# Minibinder substitutions against alpha N-terminal protein methyltransferase 1

Target, alpha N-terminal protein methyltransferase 1 from Neoptera: MSSVVSEDVNVISSNAETSEEDKESDDSNEEHFYENAKHYWAKIPATVDGMLGGYGFISQCDLESSARFLQSLLEAKDGPGGMRALDCGAGIGRITKHLLMKYFKVVDLVEQNKDFIEKVNEFIGPSKKLGKLYCTGLQSFVPEEKYDVIWCQWVLGHLTDEDLIKFLKLCQCALSVNGLIVIKENVTSSGEREKDHVDSSITRPFHALLDIFKSSDLRIIKMEQQTKFPKGLYPVKMFALKPNSQ

Starting binder: RRPAHTIELTEEEEEEFDALVEEMRSAAGLYRAAREDGDDDEVEELEEMLDELERRVFELFERYEERNRQ

This is the structural model for those sequences.
Amino acid sequence: MSSVVSEDVNVISSNAETSEEDKESDDSNEEHFYENAKHYWAKIPATVDGMLGGYGFISQCDLESSARFLQSLLEAKDGPGGMRALDCGAGIGRITKHLLMKYFKVVDLVEQNKDFIEKVNEFIGPSKKLGKLYCTGLQSFVPEEKYDVIWCQWVLGHLTDEDLIKFLKLCQCALSVNGLIVIKENVTSSGEREKDHVDSSITRPFHALLDIFKSSDLRIIKMEQQTKFPKGLYPVKMFALKPNSQ
Amino acid sequence: RRPAHTIELTEEEEEEFDALVEEMRSAAGLYRAAREDGDDDEVEELEEMLDELERRVFELFERYEERNRQ
Repeated sequence: MSSVVSEDVNVISSNAETSEEDKESDDSNEEHFYENAKHYWAKIPATVDGMLGGYGFISQCDLESSARFLQSLLEAKDGPGGMRALDCGAGIGRITKHLLMKYFKVVDLVEQNKDFIEKVNEFIGPSKKLGKLYCTGLQSFVPEEKYDVIWCQWVLGHLTDEDLIKFLKLCQCALSVNGLIVIKENVTSSGEREKDHVDSSITRPFHALLDIFKSSDLRIIKMEQQTKFPKGLYPVKMFALKPNSQ
Repeated sequence: RRPAHTIELTEEEEEEFDALVEEMRSAAGLYRAAREDGDDDEVEELEEMLDELERRVFELFERYEERNRQ
């Protein structure tokens, strides 16, 4: 298995060469980076398996680990409330349906792909918990509500470092009292960023994510590594983040 | 019922965290150089070092979480 497959940025491990030299030598065109990702996702079926790059069978394991992680945060003494969550890069709403709607009274979704957004109502079914649907890229998204939890999973590899920091700063301004940003993402095992030229995403090393959180004025309050995934996938880590000012 | 400890790292823990991140950044730079030189033994050693530094970060946050469980 030599390619990386992303579903709302679920990136399968790749040995594609990624280096700062490739990014700095001649191509700093962010418009192509974002447009290439949009083009890739336009070809992907609006199904759970499509969202997971043919790895639909990991969905239960993923959701179980995420639920355990989220429940521990909600049970903490100064944990977030249960009123509203945001699902960033939500695709057809897999995480909203099977995780967030179990714990929050309203869940908003932001997803760039119009076909995925249109599928959300069919996939989730009628529910008073289904909130606003924003059809836009995270690099252009400005939150309009206050959230107890902002959930970002397998999507942040589609943002440049600069836009990721900007996005995280906007997210923290949208947190309600005791609100958290939760990030669940692929992490490289090397010390390097690894670019996937097929889906136009970047998998970051652990230290780069930590640097980005610091640059975003966020502190980590909990971390966990996903277990029980098939061999050959990138390590997946979960982070709960709070603003430094809180 | 006792006033909760803040969910913040202590100053000493923050210094430890910052030092670990700096060590990771330094090791990543050496990793890139070793890979470009084709030094497979050094690449393996640096991967092990990065894994160990990551483990130490997790241990730091486990201590912090244990302190804040009350």

All structures and binding effects here are model predictions, so experiments might show something different.

## Round 1: V to M at position 21

The first substitution evaluated was V to M at position 21, and the resulting binder was predicted to be looser than the starting design, which remained the running best. In the binder's first helix, V21 had rested against the target's L210. Methionine is also hydrophobic, but longer and more flexible. The variant could not be placed reliably on the target, so its contacts offered no explanation.

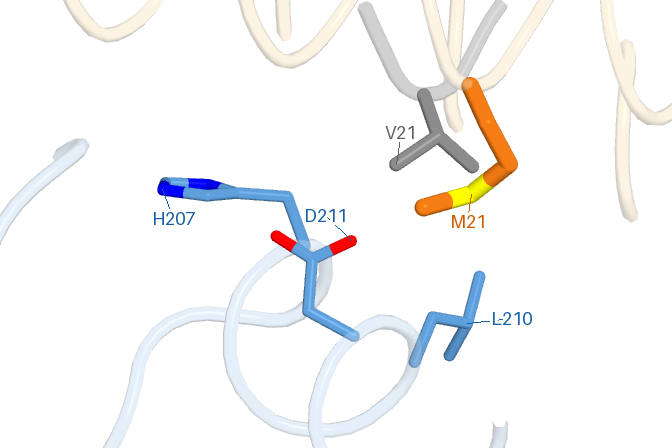
V to M at binder position 21 near target H207, L210 and D211, with the old side chain in gray, the new one in orange and target residues in blue. Throughout, dashed lines are the polar contacts of just the one model drawn; the text counts only contacts that most of the models share.

## Round 2: F to Y at position 61

With F to Y at position 61, the binder's predicted hold on the target loosened greatly, and the substitution was dropped. F61, in the second helix, had lain against I220 and M223 on a target strand. Tyrosine keeps the ring and adds a hydroxyl, which generally needs water or a hydrogen-bonding partner. No dependable bound structure emerged, leaving the cause of the loss unknown.

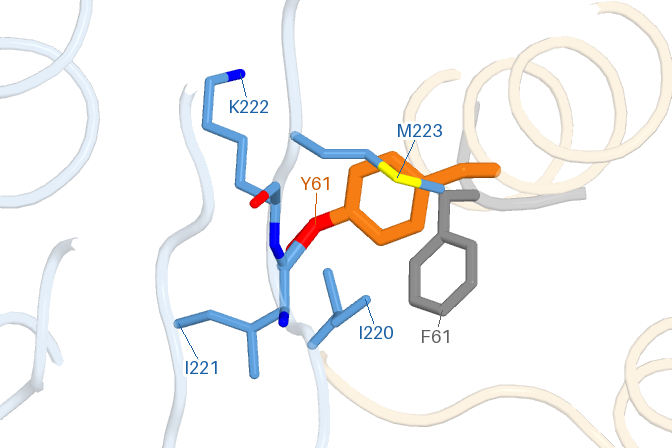
F to Y at binder position 61, with target I220, I221, K222 and M223.

## Round 3: M to T at position 24

M to T at position 24 was predicted to leave the binder binding far less tightly, and it was not kept. From the first helix, M24 had reached both F206 and H207 on a target helix. The variant's placement was uncertain, but threonine is short and partly polar, and plausibly could not cover those rings as methionine had.

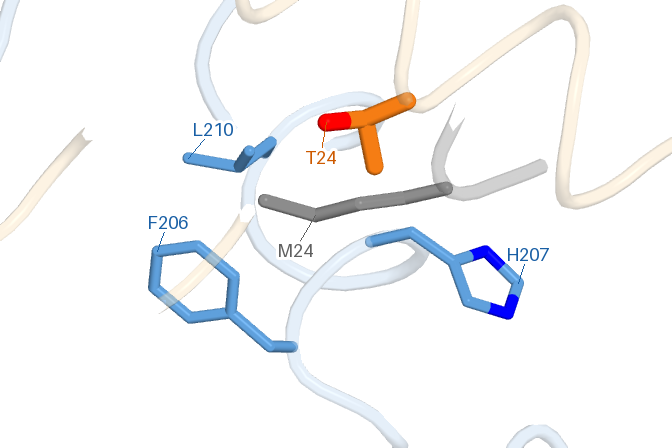
M to T at binder position 24, with target F206, H207 and L210.

## Round 4: V to E at position 21

Next came V to E at position 21, which gave a looser binder in the prediction and was discarded. The hydrophobic contact with target L210 gave way to a salt bridge with target K214, but E21 also sat close to the negative charge of target D211.

Binder D18 lost its own bridge to K214, binder F17 lost L210, and binder R25 ended up near the like-charged K214. The new salt bridge thus seemed to replace an existing one while adding repulsion, and small gains at binder Y31 and F61 apparently did not compensate.

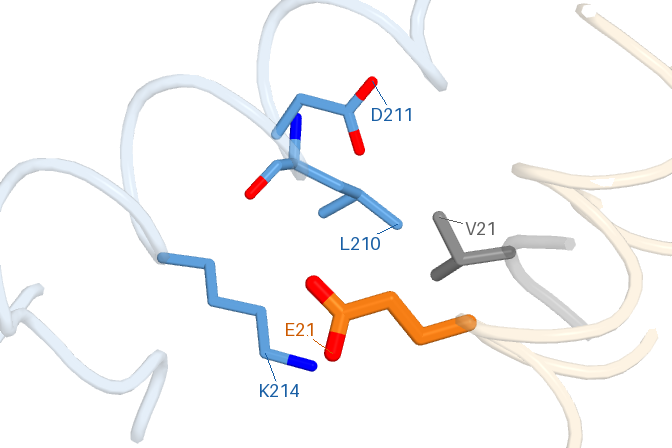
V to E at binder position 21, with target L210, D211 and K214.

## Round 5: E to A at position 8

With E to A at position 8, the modelled hold on the target stayed about the same, and the running best was unchanged. E8, in the binder's N-terminal loop, had leaned on target R219, which alanine only grazed. Binder T6 gained a hydrogen bond to target D78, while binder I7 lost target K242. Either these changes offset each other or the glutamate had contributed little.

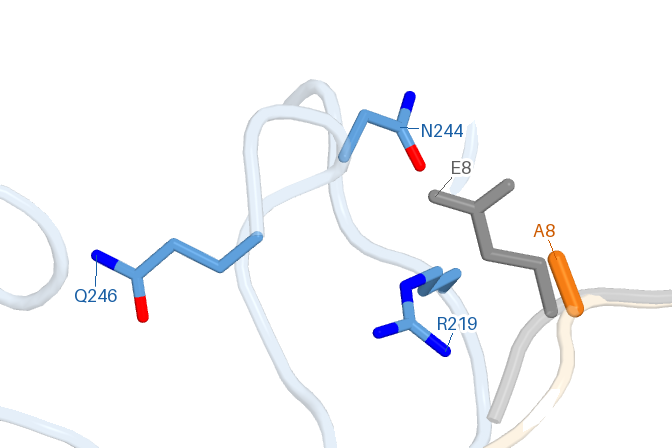
E to A at binder position 8, with target R219, N244 and Q246.

## Round 6: R to K at position 32, E to D at position 54 and F to M at position 58

Together, R to K at position 32, E to D at position 54 and F to M at position 58 were predicted to leave the binder binding about as tightly as before. None was carried forward.

In the first helix, R32 had formed a salt bridge with target E192, whereas K32 scarcely reached it. In the second, the shorter D54 kept the contact with target F206 and the bridge to target K237, though it lay less closely against that lysine. M58 retained target M223 and E224 but lost the ring's contacts with F206 and K237. Binder I7 and Y64 also lost contacts. The thinner interface did not account for the level outcome, and the three effects could not be separated.

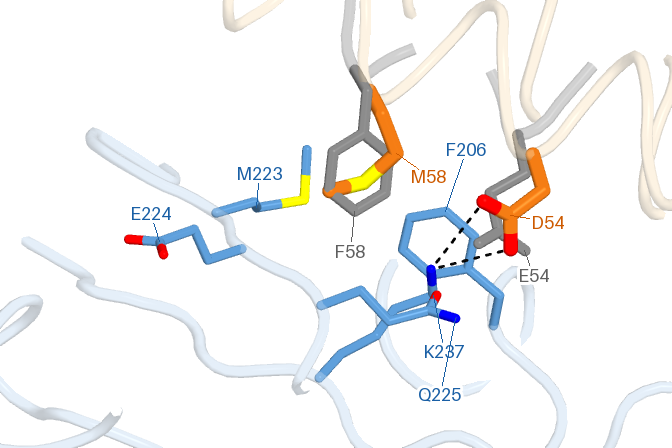
F to M at binder position 58 and E to D at position 54, with target F206, M223, E224, Q225 and K237.

## Round 7: V to I at position 57

When V to I at position 57 was evaluated, the result was a looser predicted binder, so valine stayed. V57, in the second helix, had touched both F206 and M223 of the target, while I57 touched only F206. Binder Y64 also lost target I221, and binder I7 lost target K242. One extra carbon may have been too much for a snug site, easing the helix away from the target strand.

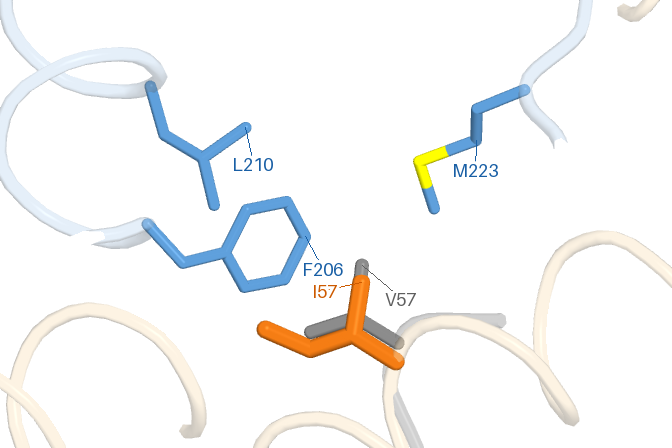
V to I at binder position 57, with target F206, L210 and M223.

## Round 8: M to S at position 24

With M to S at position 24, the binder's computed hold loosened, and the substitution was set aside. As with threonine, the model could not settle on a bound arrangement. Serine is small and polar, so the likely cost was again the loss of methionine's cover over target F206 and H207.

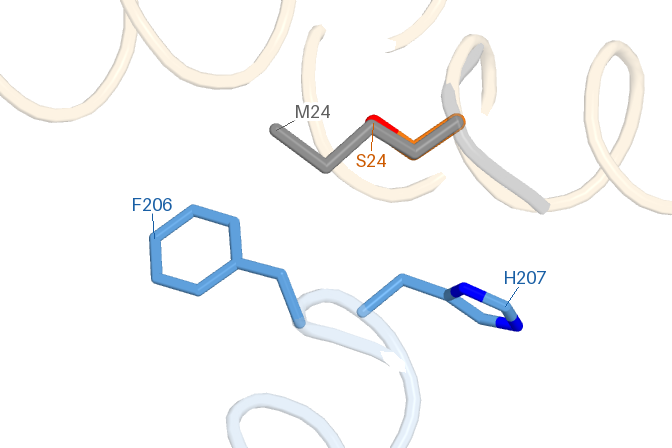
M to S at binder position 24, with the variant laid onto the earlier design's pose beside target F206 and H207.

## Round 9: A to V at position 28

A to V at position 28 left the binder binding less tightly in the model, and it was not adopted. A28, in the first helix, had sat against G191 in a target loop, and the bulkier valine met target H207 instead. Among several rearrangements, binder D18 lost its bridge to target K214, binder R25 moved near that same positive charge, and binder E8 lost target R219. A branched side chain probably disturbed the close approach that alanine had allowed.

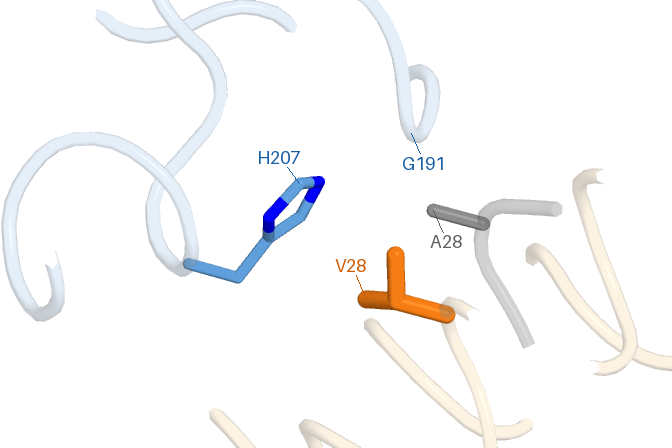
A to V at binder position 28, with target G191 and H207.

## Round 10: Y to H at position 31, E to R at position 47 and F to Y at position 61

This round evaluated Y to H at position 31, E to R at position 47 and F to Y at position 61, and the resulting binder was predicted to be tighter. It became the running best, carrying all three forward.

Y31, in the first helix, had rested on S190 and E192 of the target loop. H31 stayed against S190 and formed hydrogen bonds to its backbone and to E192. In the second helix, E47 had made no lasting contact, whereas R47 reached target S189. Y61 met target I220 and M223 just as phenylalanine had. Binder I7, E8 and V21 lost their contacts with target K242, R219 and L210, respectively.

A better polar match to the loop was a plausible source of the gain, but no single substitution could be credited. The tyrosine had fared very badly alone in round 2, so it may have been merely tolerated in this company.

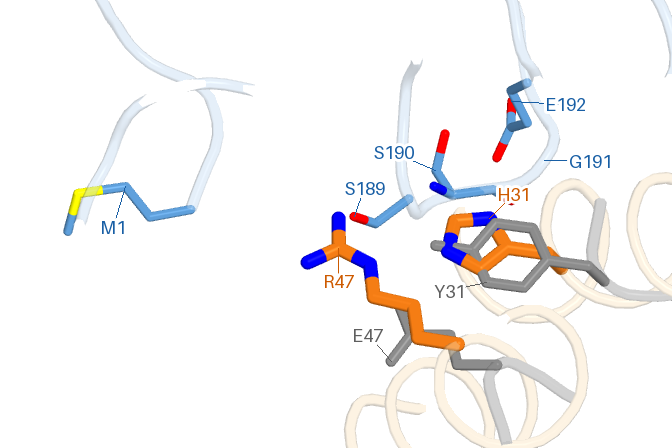
Y to H at binder position 31 and E to R at position 47, with target M1, S189, S190, G191 and E192.

## Round 11: I to V at position 7

With I to V at position 7, the predicted hold was essentially unchanged, and isoleucine stayed. In the running best, this loop residue had only brushed target R219, and valine made no consistent contact. Trimming a side chain that was so little engaged apparently cost little.

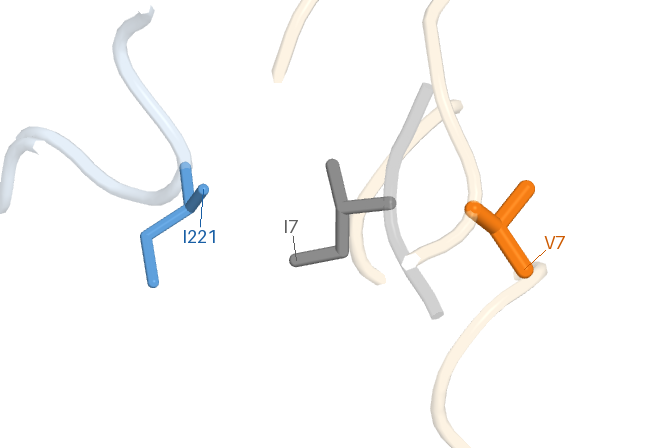
I to V at binder position 7, with target I221.

## Round 12: H to D at position 5

H to D at position 5 was predicted to leave the binder binding more tightly, and the variant became the running best. H5, in the N-terminal loop, had made only glancing contact with target K242 and Q246. D5 made similarly faint contact with target K77, and binder V21 regained target L210. A negative charge near a lysine could have helped, but no salt bridge formed, and the contacts explained the gain only weakly.

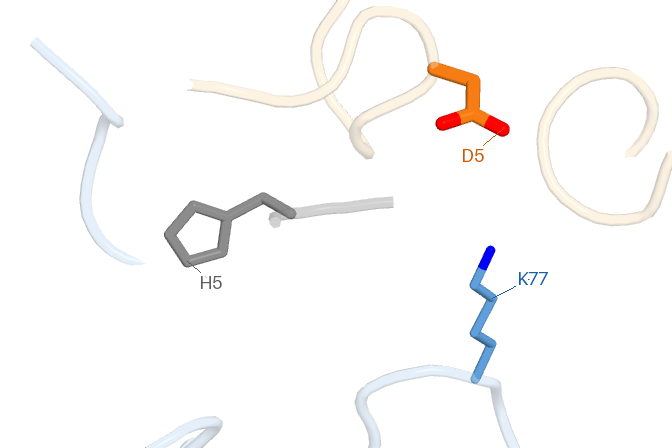
H to D at binder position 5, with the old binder laid onto the new pose beside target K77.

## Round 13: I to R at position 7

Evaluating I to R at position 7 gave a tighter predicted binder, which took over as the running best. With D5 in place, I7 had lain against target I221 and made a backbone hydrogen bond to target R219. R7 kept that bond and exchanged the hydrophobic contact for a salt bridge with D78 in a target loop. Binder E54 also settled against target K237. Arginine's reach and charge probably anchored the binder's loop in a way that neither isoleucine nor valine could.

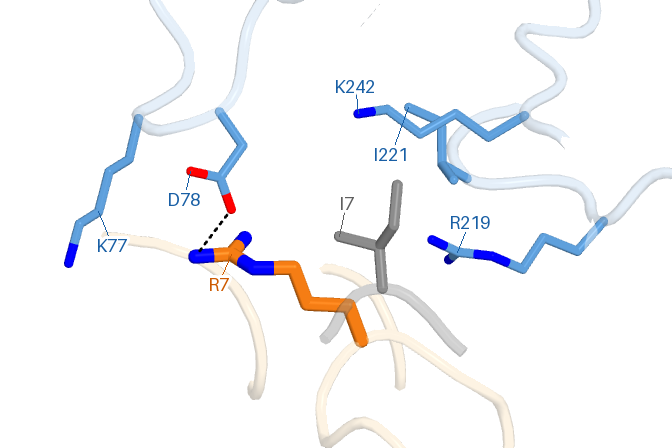
I to R at binder position 7, with target K77, D78, R219, I221 and K242.

## Round 14: M to Q at position 24

With M to Q at position 24, the modelled hold loosened greatly, so methionine was retained. Q24 still touched target H207 but lost F206, and neighbouring binder R25 lost its contact with H207. Glutamine is nearly as long as methionine but ends in a polar amide. Taken with threonine and serine, this suggested that the site needed hydrophobic character and that length alone was not enough.

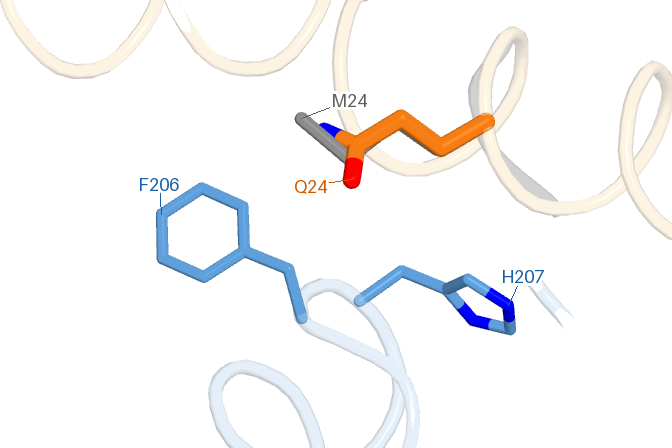
M to Q at binder position 24, with target F206 and H207.

## Round 15: V to M at position 21

On the current background, V to M at position 21 left predicted binding about as tight as before, and it was not kept. V21 had by now only skimmed target H207, L210 and D211, whereas M21 made fuller contact with H207 and L210. Binder L50 gained target S190, but binder R25 lost H207 and binder E54 drew back from target K237. Gains and losses seemed to cancel. The contrast with round 1 suggested that this substitution's effect depended on the rest of the binder.

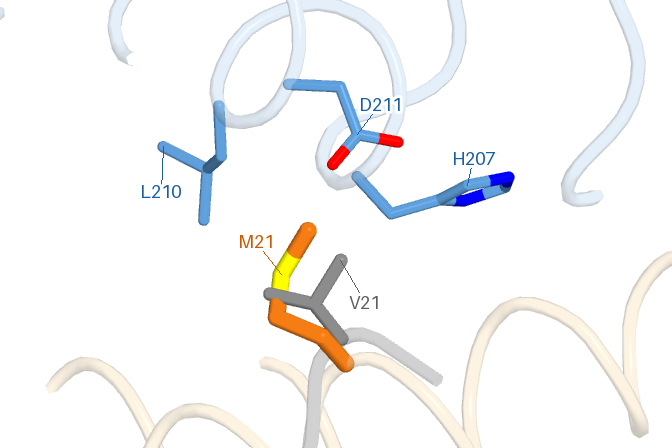
V to M at binder position 21, with target H207, L210 and D211.

## Round 16: M to S at position 24, A to G at position 28 and E to K at position 36

The substitutions evaluated here were M to S at position 24, A to G at position 28 and E to K at position 36, and the result was a far looser predicted binder. All were dropped.

S24 kept target H207 but lost F206. G28 lost target G191 and hardly reached H207, while position 36 stayed clear of the target with either residue. The binder shifted as a whole: its R7 lost the backbone bond to target R219, its H31 no longer rested on target S190, and its R32 came near the like-charged target R193. Serine had already fared poorly alone, and glycine tends to destabilize helices, but the blame could not be apportioned.

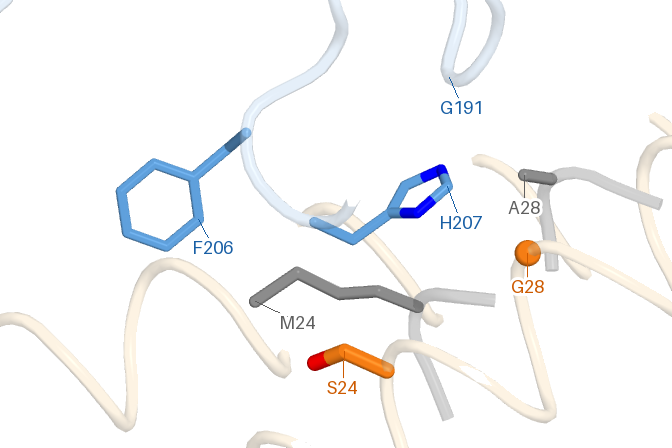
M to S at binder position 24 and A to G at position 28, with target G191, F206 and H207.

## Round 17: D to E at position 18

With D to E at position 18, the predicted hold stayed about level, and the running best stood. From the first helix, either acid formed a salt bridge with target K214. The flexible lysine presumably accommodated the extra length.

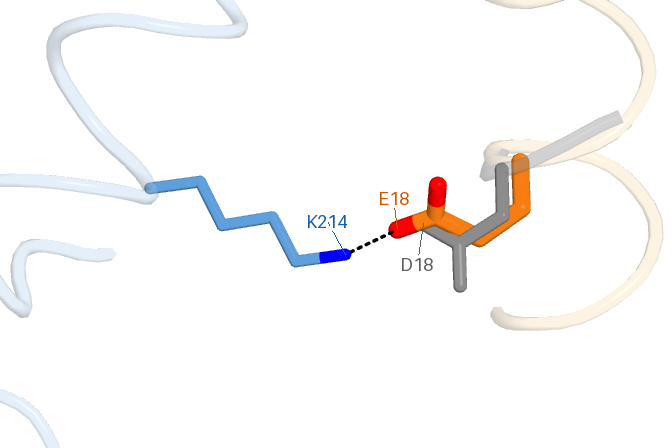
D to E at binder position 18, with target K214.

## The best design and what the target wants

The best design came from round 13 and was predicted to bind far more tightly than the start, with a confidently modelled interface. It carried H to D at position 5, I to R at position 7, Y to H at position 31, E to R at position 47 and F to Y at position 61.

Final binder: RRPADTRELTEEEEEEFDALVEEMRSAAGLHRAAREDGDDDEVEELREMLDELERRVFELYERYEERNRQ

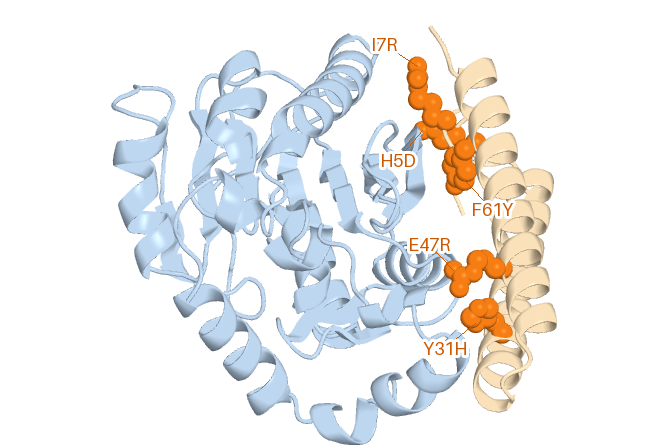
The whole final complex, with the target in pale blue, the binder in pale orange and side chains that differ from the start as orange spheres.

The predictions favored hydrophobic cover over the target's F206, L210, I220, I221 and M223, supplied by binder F17, M24, V57, F58, Y61 and Y64. Methionine at position 24 was the clearest requirement, since every polar replacement fared worse. Alanine at 28 and valine at 57 were preferred to bulkier residues. Position 58 accepted methionine within a combination, and tyrosine at 61 was supported only alongside H31 and R47.

Around that core, the predictions favored complementary charges and hydrogen bonds. Binder R7 paired with target D78, an acid at 18 with K214, R25 with D211, E54 with K237 and E65 with K222. Binder H31, R32, R35 and R47 engaged the target loop from S189 to E192, and aspartate was preferred to histidine at binder position 5. The changes to avoid, on these predictions, were a polar residue at 24, added bulk at 28 or 57, and an acid at 21, close to the target's D211.